# Substitutions in a minibinder against a structural protein

The target was a structural protein, possibly a single domain of it.

Target sequence: MAASAIITPAEFVSFYPDLSKGWEKESEKIKRLIEDAQTVDLRERFDLFYFEMLENLESETWSDFFNGSTFDFEGFKNTHEGLKKCLASLTYIRYLGDANKTHTPHGYVSKVSENSKLVTLESIKDEQKSEQKKLSIWFKNIDNYLSVNFELFRYYKSKNKGNISYNNIKTNTLR

Starting binder: MTLFDVDYDFQFVQYQLAKAQLAFEELLEAGEDPFKNPEFQERVQKFREAVEQFIEDVEEYIEENQ

Modelled complex:
Amino acid sequence: MAASAIITPAEFVSFYPDLSKGWEKESEKIKRLIEDAQTVDLRERFDLFYFEMLENLESETWSDFFNGSTFDFEGFKNTHEGLKKCLASLTYIRYLGDANKTHTPHGYVSKVSENSKLVTLESIKDEQKSEQKKLSIWFKNIDNYLSVNFELFRYYKSKNKGNISYNNIKTNTLR
Amino acid sequence: MTLFDVDYDFQFVQYQLAKAQLAFEELLEAGEDPFKNPEFQERVQKFREAVEQFIEDVEEYIEENQ
């Protein structure tokens, strides 16, 4: 079963413009990294809700979820960055990990071209950690948005309860 | 066919079951007979299709990894 892509390679690069030169030559690699970030990382995080979001890619009602918005949370204005930015960040973390593999000893050439800087394994790992810290905040923001809009997001699991809610598959909710 | 692909299918089966169960519960709460409701019947059919795809992919995995 092929999953519908939430973002394109062009959209990914729009979030990370420093990658813009020559990204078209890496377009197939970027597609695969997006697919992995989506079907592994995003699906693991959102469980059944992952499939609900795929059914709503073209929904105007879901546009704020995908693209970011402001919303009221606990009496204050908050902002979430949107799911597409979170997915782009997951993809970028994988992209950096793939560059890390390129520095392995079986063929790595560390010589600097005229327009590039030498990238060390240590600096790649530092950038991944920095991105993961930002992504953690962005996921918290979107979780807050989802929690105050829970009626729209039928299969979203609220972390405030601590356990997976089976409100959609409850066998003990007999009335 | 990989274990990852089969796991993806299995989670999709769980999603289709959840949709069918939600429809069932909502119709009962509304005082309607779910077994006479075409939308519920469609969700059951979607669940069947997801299970059939899962079984097919499990069988392919087993054949490829024996």

All structures and binding effects described here were computed, not observed.

1. With glutamate in place of Gln14 and valine in place of Ala23, predicted binding was about unchanged, so the starting design remained the incumbent, the best so far. On the binder's first helix, Glu14 rested against target Leu48, which glutamine had only grazed, while position 23 had no lasting contact either way. Binder Lys19 switched its salt bridge from target Glu55 to Glu52.

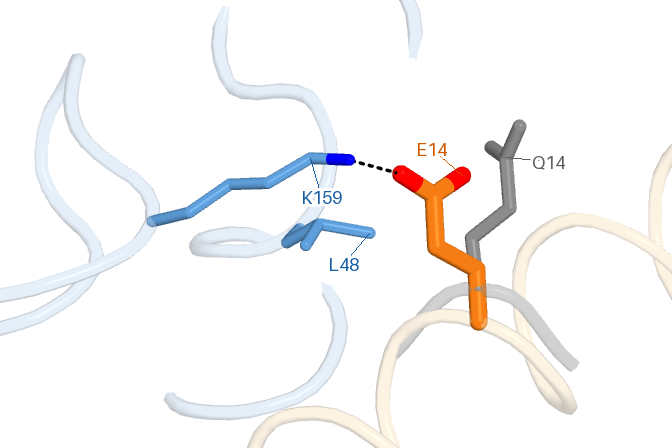
Glutamate in place of Gln14 near target Leu48 and Lys159, with the old side chain gray, the new orange and target residues blue. Only one of the repeated predictions is pictured each time, with dashes for its possible hydrogen bonds; the text goes by what most predictions agree on, which may be fewer bonds.

2. When glutamate in place of Asp7 and aspartate in place of Glu25 were introduced, computed affinity roughly held, and the incumbent stayed. Both substitutions preserved charge. The longer Glu7 kept the salt bridge to target Arg43, and neither residue at position 25 steadily engaged the target.

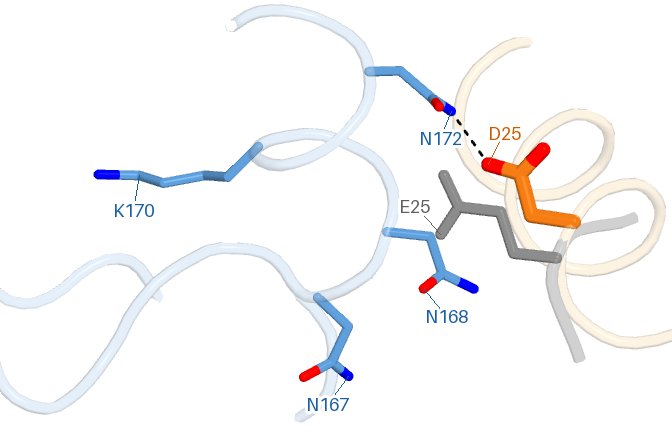
Aspartate in place of Glu25, with target Asn167, Asn168, Lys170 and Asn172.

3. Were the binder to take glutamate in place of Asp7 and isoleucine in place of Leu22, little change in binding was predicted; neither was retained. This time Glu7 scarcely reached target Arg43. Ile22 traded leucine's contact with target Arg154 for Tyr155 and Ile169, plausibly an even exchange of packing.

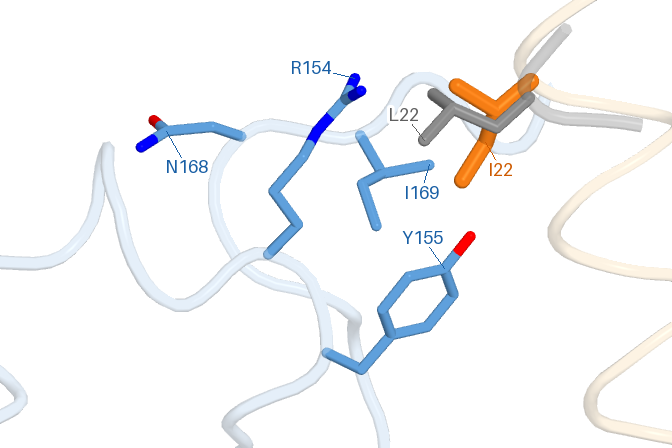
Isoleucine in place of Leu22, with target Arg154, Tyr155 and Ile169.

4. With threonine in place of Gln14 and histidine in place of Tyr15, the binder ranked far below the incumbent in prediction and could not be placed reliably. Tyr15 had lain against target Leu48, Phe51, Glu52, Glu55 and Tyr155, hydrogen-bonding to Glu55. Since Gln14 had been marginal, the smaller, more polar ring at position 15 was the likelier cause.

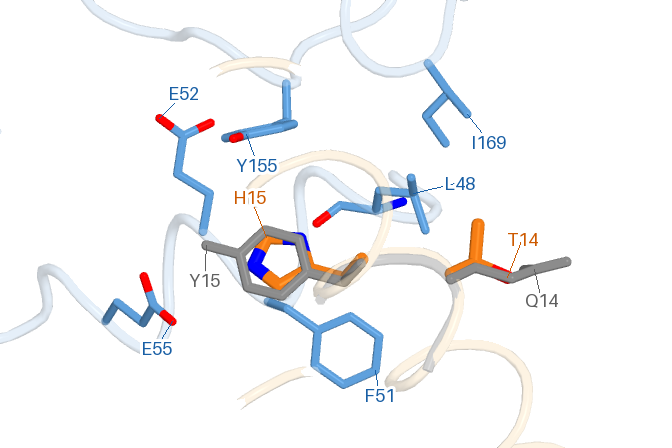
Histidine in place of Tyr15 and threonine in place of Gln14, overlaid on the earlier pose near target Leu48, Phe51 and Glu55.

5. The variant with phenylalanine in place of Tyr15 and glutamate in place of Leu22 was expected to bind more weakly and was dropped. Phe15 kept the packing but lacked the hydroxyl that bonded to target Glu55, and binder Lys19 also lost that partner. New salt bridges, from Glu22 to target Arg154 and from binder Arg43 to Glu55, apparently did not compensate.

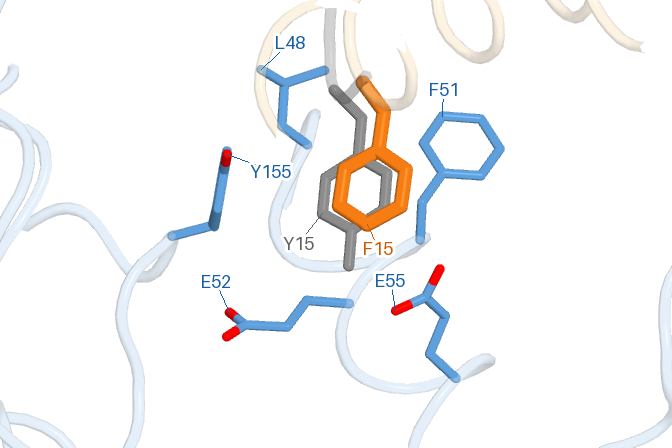
Phenylalanine in place of Tyr15, with target Leu48, Phe51, Glu52, Glu55 and Tyr155.

6. Isoleucine in place of Gln21, with phenylalanine in place of Leu22, was computed to make little difference, leaving the incumbent standing. Position 21 let go of target Ile169, while the broader Phe22 covered target Tyr155 as well as Arg154. The loss and gain may have cancelled.

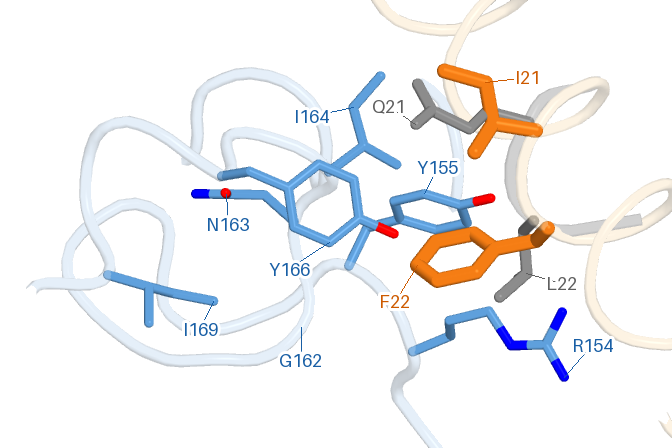
Phenylalanine in place of Leu22 and isoleucine in place of Gln21, with target Arg154, Tyr155 and Ile169.

7. Should phenylalanine be put in place of both Lys19 and Gln21, recognition was predicted to deteriorate sharply; the pair was discarded. No dependable pose emerged. Lys19 had paired with target Glu55 and leaned on Tyr155, and Gln21 had touched Ile169. Rigid rings may have fitted poorly where flexible chains had been.

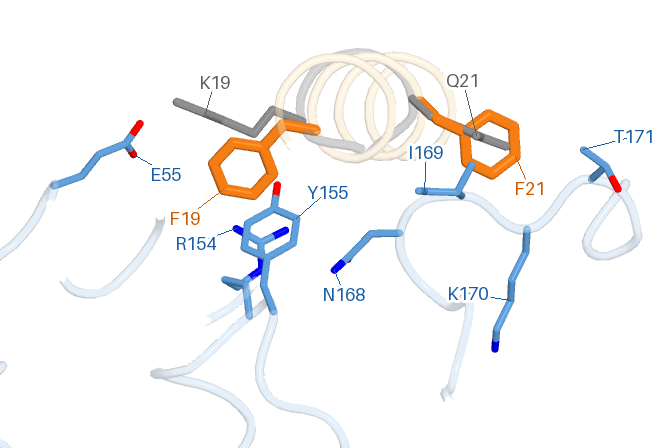
Phenylalanine in place of Lys19 and Gln21, overlaid on the earlier pose near target Glu55, Tyr155 and Ile169.

8. When methionine in place of Lys19 and isoleucine in place of Leu22 were introduced, predicted affinity rose, and this variant became the incumbent. The pose shifted. Met19 left target Glu55 and Tyr155 to lie against Arg154, and Ile22 added Ser158 to its Arg154 contact. Arg43, on the binder's second helix, took over the salt bridge to Glu55, despite nearing the like-charged Arg154. Ile22 had brought no gain in step 3, suggesting that the flexible, uncharged methionine mattered, alone or in combination.

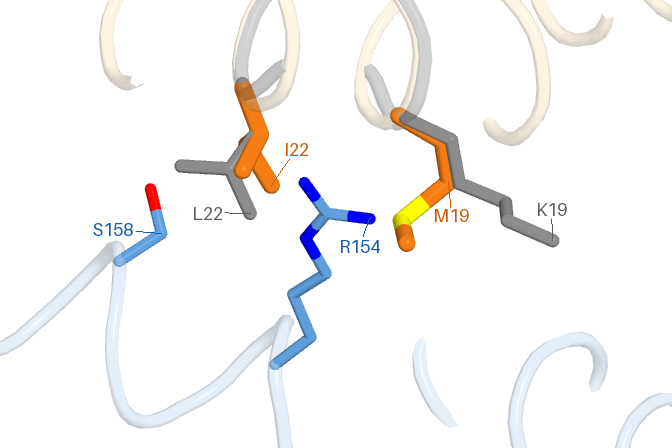
Methionine in place of Lys19 and isoleucine in place of Leu22, with target Arg154 and Ser158 and the old binder overlaid on the new pose.

9. Were the binder to take tryptophan in place of Phe12 and leucine in place of its Arg43, a large loss of binding was predicted; both were rejected. Trp12 kept target Phe51 and reached Glu55, but Leu43 could not form arginine's salt bridge to Glu55. Binder Gln11 also lost target Asp47 and Leu48. Either the added bulk or the missing charge could have been responsible.

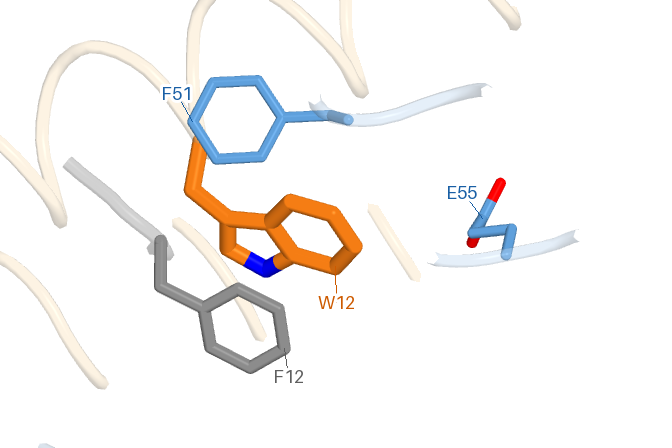
Tryptophan in place of Phe12, with target Phe51 and Glu55.

10. With asparagine in place of Tyr15 and methionine in place of Glu29, the binder ranked far below the incumbent, with no trustworthy predicted pose. Asparagine was probably too small to reproduce tyrosine's packing around target Leu48 and Phe51, echoing step 4. Methionine, however, also removed the charge that had paired with target Lys161.

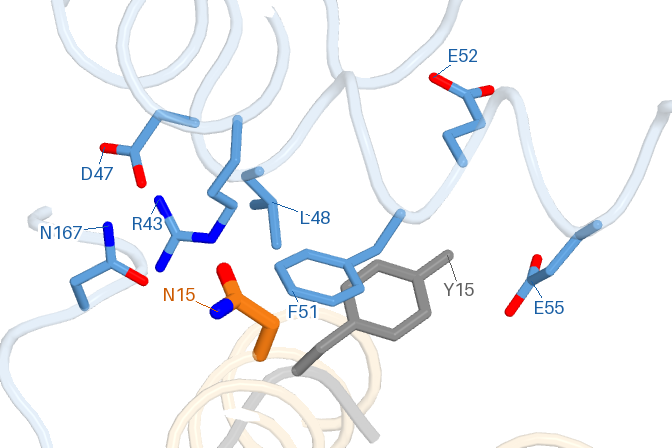
Asparagine in place of Tyr15, with target Leu48, Phe51, Glu52 and Glu55.

11. The variant with lysine in place of Phe4 and tyrosine in place of Gln11 was expected to bind far more weakly and was set aside. Lys4 abandoned target Thr39 and Val40, a patch presumably better suited to a nonpolar ring. Tyr11 kept glutamine's packing but not its hydrogen bonds to target Arg43 and Asp47, and binder Asp7 lost its salt bridge.

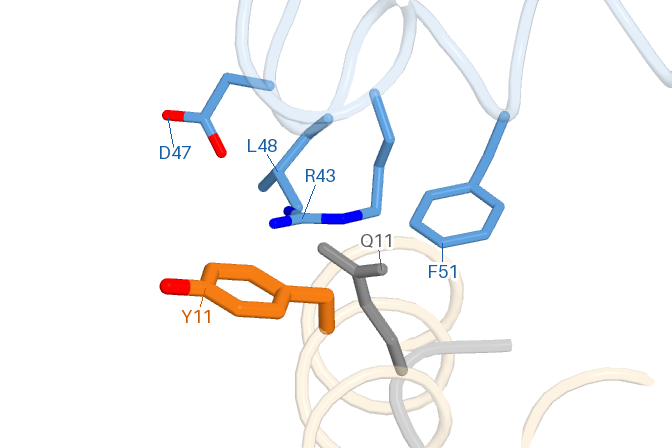
Tyrosine in place of Gln11, with target Arg43, Asp47, Leu48 and Phe51.

12. Leucine in place of Phe4, with histidine in place of Met19, was a major predicted setback and was not kept. The pose moved, and Leu4, though nonpolar, lost target Thr39 and Val40. His19 exchanged packing on target Arg154 for a backbone hydrogen bond with Tyr155, and binder Arg43 parted from target Glu55. The substitutions' separate effects were unresolved.

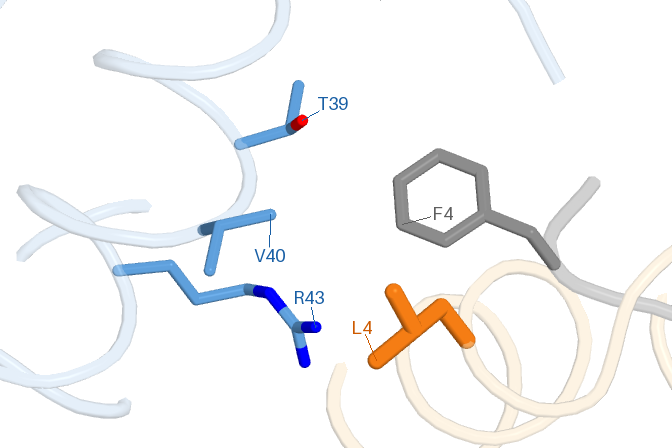
Leucine in place of Phe4, with target Thr39, Val40 and Arg43.

13. Should glutamate be put in place of both binder Arg43 and Gln53, recognition was predicted to weaken; the incumbent stayed. Glu43 turned repulsion from target Arg154 into a salt bridge but gave up Glu55, and binder Met19 slipped off Arg154. Glu53 merely brushed target Met1. Together with step 9, this suggested that Glu55 was the more valuable partner.

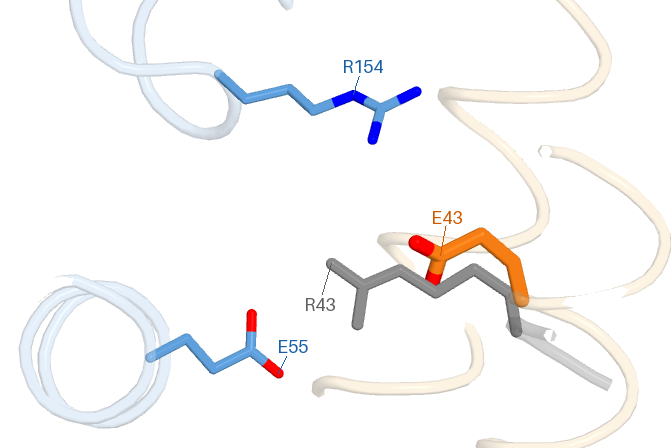
Glutamate in place of binder Arg43, with target Glu55 and Arg154.

14. When isoleucine in place of Phe4 and valine in place of Tyr8 were introduced, computed affinity fell, and neither was adopted. Ile4 kept target Val40 but lost Thr39. Val8 kept target Arg43 and Phe51 but lost Thr39 and Tyr50, including the hydrogen bond to the latter. These smaller, branched side chains probably left the surface underfilled.

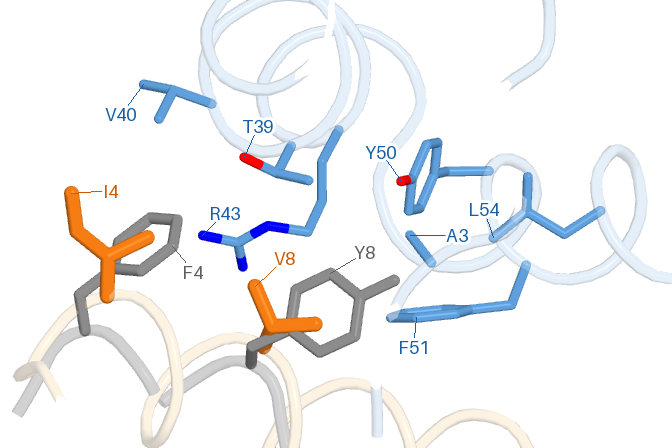
Isoleucine in place of Phe4 and valine in place of Tyr8, with target Thr39, Val40, Tyr50 and Phe51.

15. Were the binder now to take glutamate in place of Gln14 and valine in place of Ala23, improved binding was predicted, making this the new incumbent. Glu14 again settled against target Leu48, while position 23 still only grazed Arg154. Binder Tyr15 and Ala18 gained packing on target Tyr155, and Gln16 hydrogen-bonded to Glu55, although Gln11 and Met19 shed some contacts. The same pair had been neutral in step 1, so its benefit apparently depended on the step 8 changes.

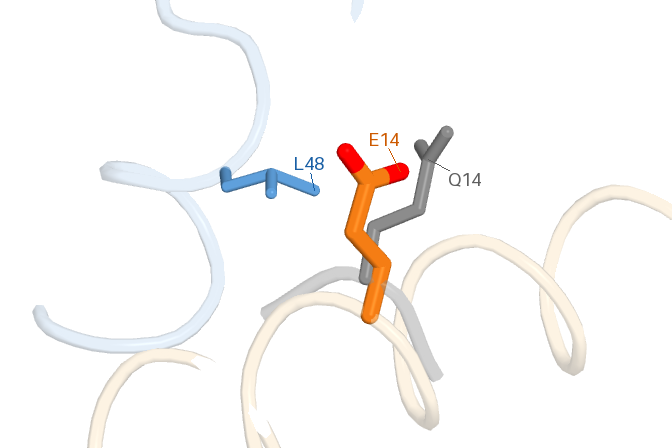
Glutamate in place of Gln14, with target Leu48.

16. With leucine in place of Phe12 and aspartate in place of Glu25, the binder ranked alongside the incumbent in prediction and did not replace it. Leu12 still met target Phe51, suggesting that this contact needed no aromatic ring. Position 25 remained disengaged.

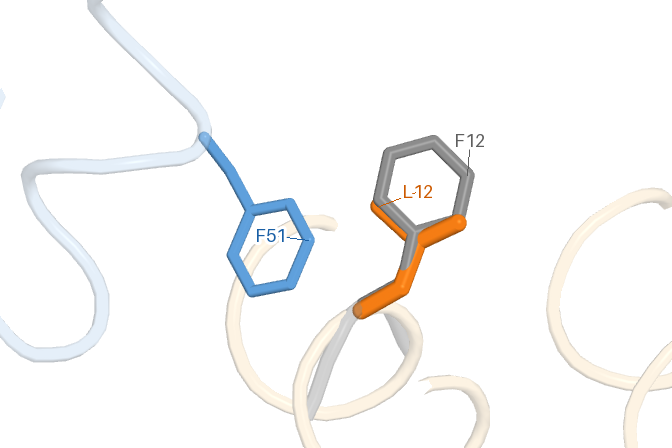
Leucine in place of Phe12, with target Phe51.

17. The variant with glutamate in place of Asp7 and leucine in place of Phe12 was expected to bind about as tightly as the incumbent, which stayed. Leu12 again preserved the contact with target Phe51. Glu7 lost the salt bridge to target Arg43 at little apparent cost, as in step 3.

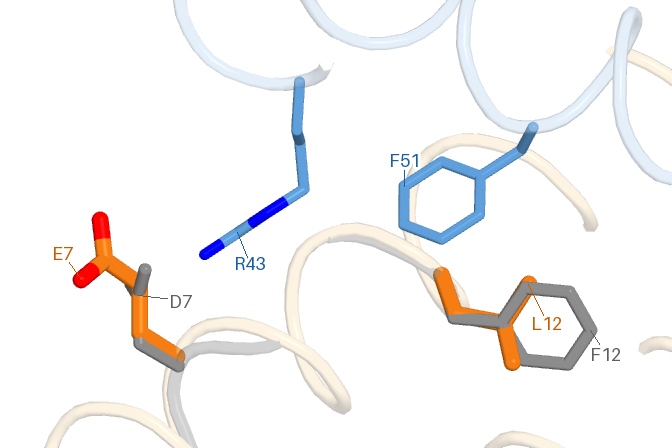
Glutamate in place of Asp7 and leucine in place of Phe12, with target Arg43 and Phe51.

The best design was that of step 15, carrying Glu14, Met19, Ile22 and Val23. It had a confidently modelled interface and was predicted to bind far better than the starting design.

Final binder: MTLFDVDYDFQFVEYQLAMAQIVFEELLEAGEDPFKNPEFQERVQKFREAVEQFIEDVEEYIEENQ

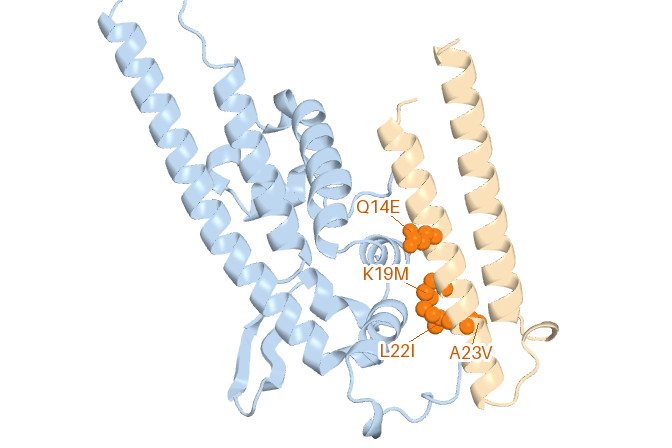
The final complex, with the target pale blue, the binder pale orange and the substituted side chains as orange spheres.

The predictions favored a first helix presenting aromatic side chains: Phe4 on target Thr39 and Val40, Tyr8 on Tyr50 and Phe51, and Tyr15 spanning Leu48 to Tyr155 with its hydroxyl on Glu55. They also favored hydrogen bonding from binder Gln11 to target Arg43, and a salt bridge from binder Arg43 to target Glu55. Nonpolar Met19 and Ile22 suited the surface around target Tyr155, and in that setting Glu14 with Val23 helped. Binder position 7 tolerated either acid, and position 12 leucine or phenylalanine.

Changes to avoid were smaller side chains at binder positions 4, 8 and 15, rings at 11 and 19, and loss of the positive charge at 43. Because substitutions always came in pairs, each single-position preference remained an inference.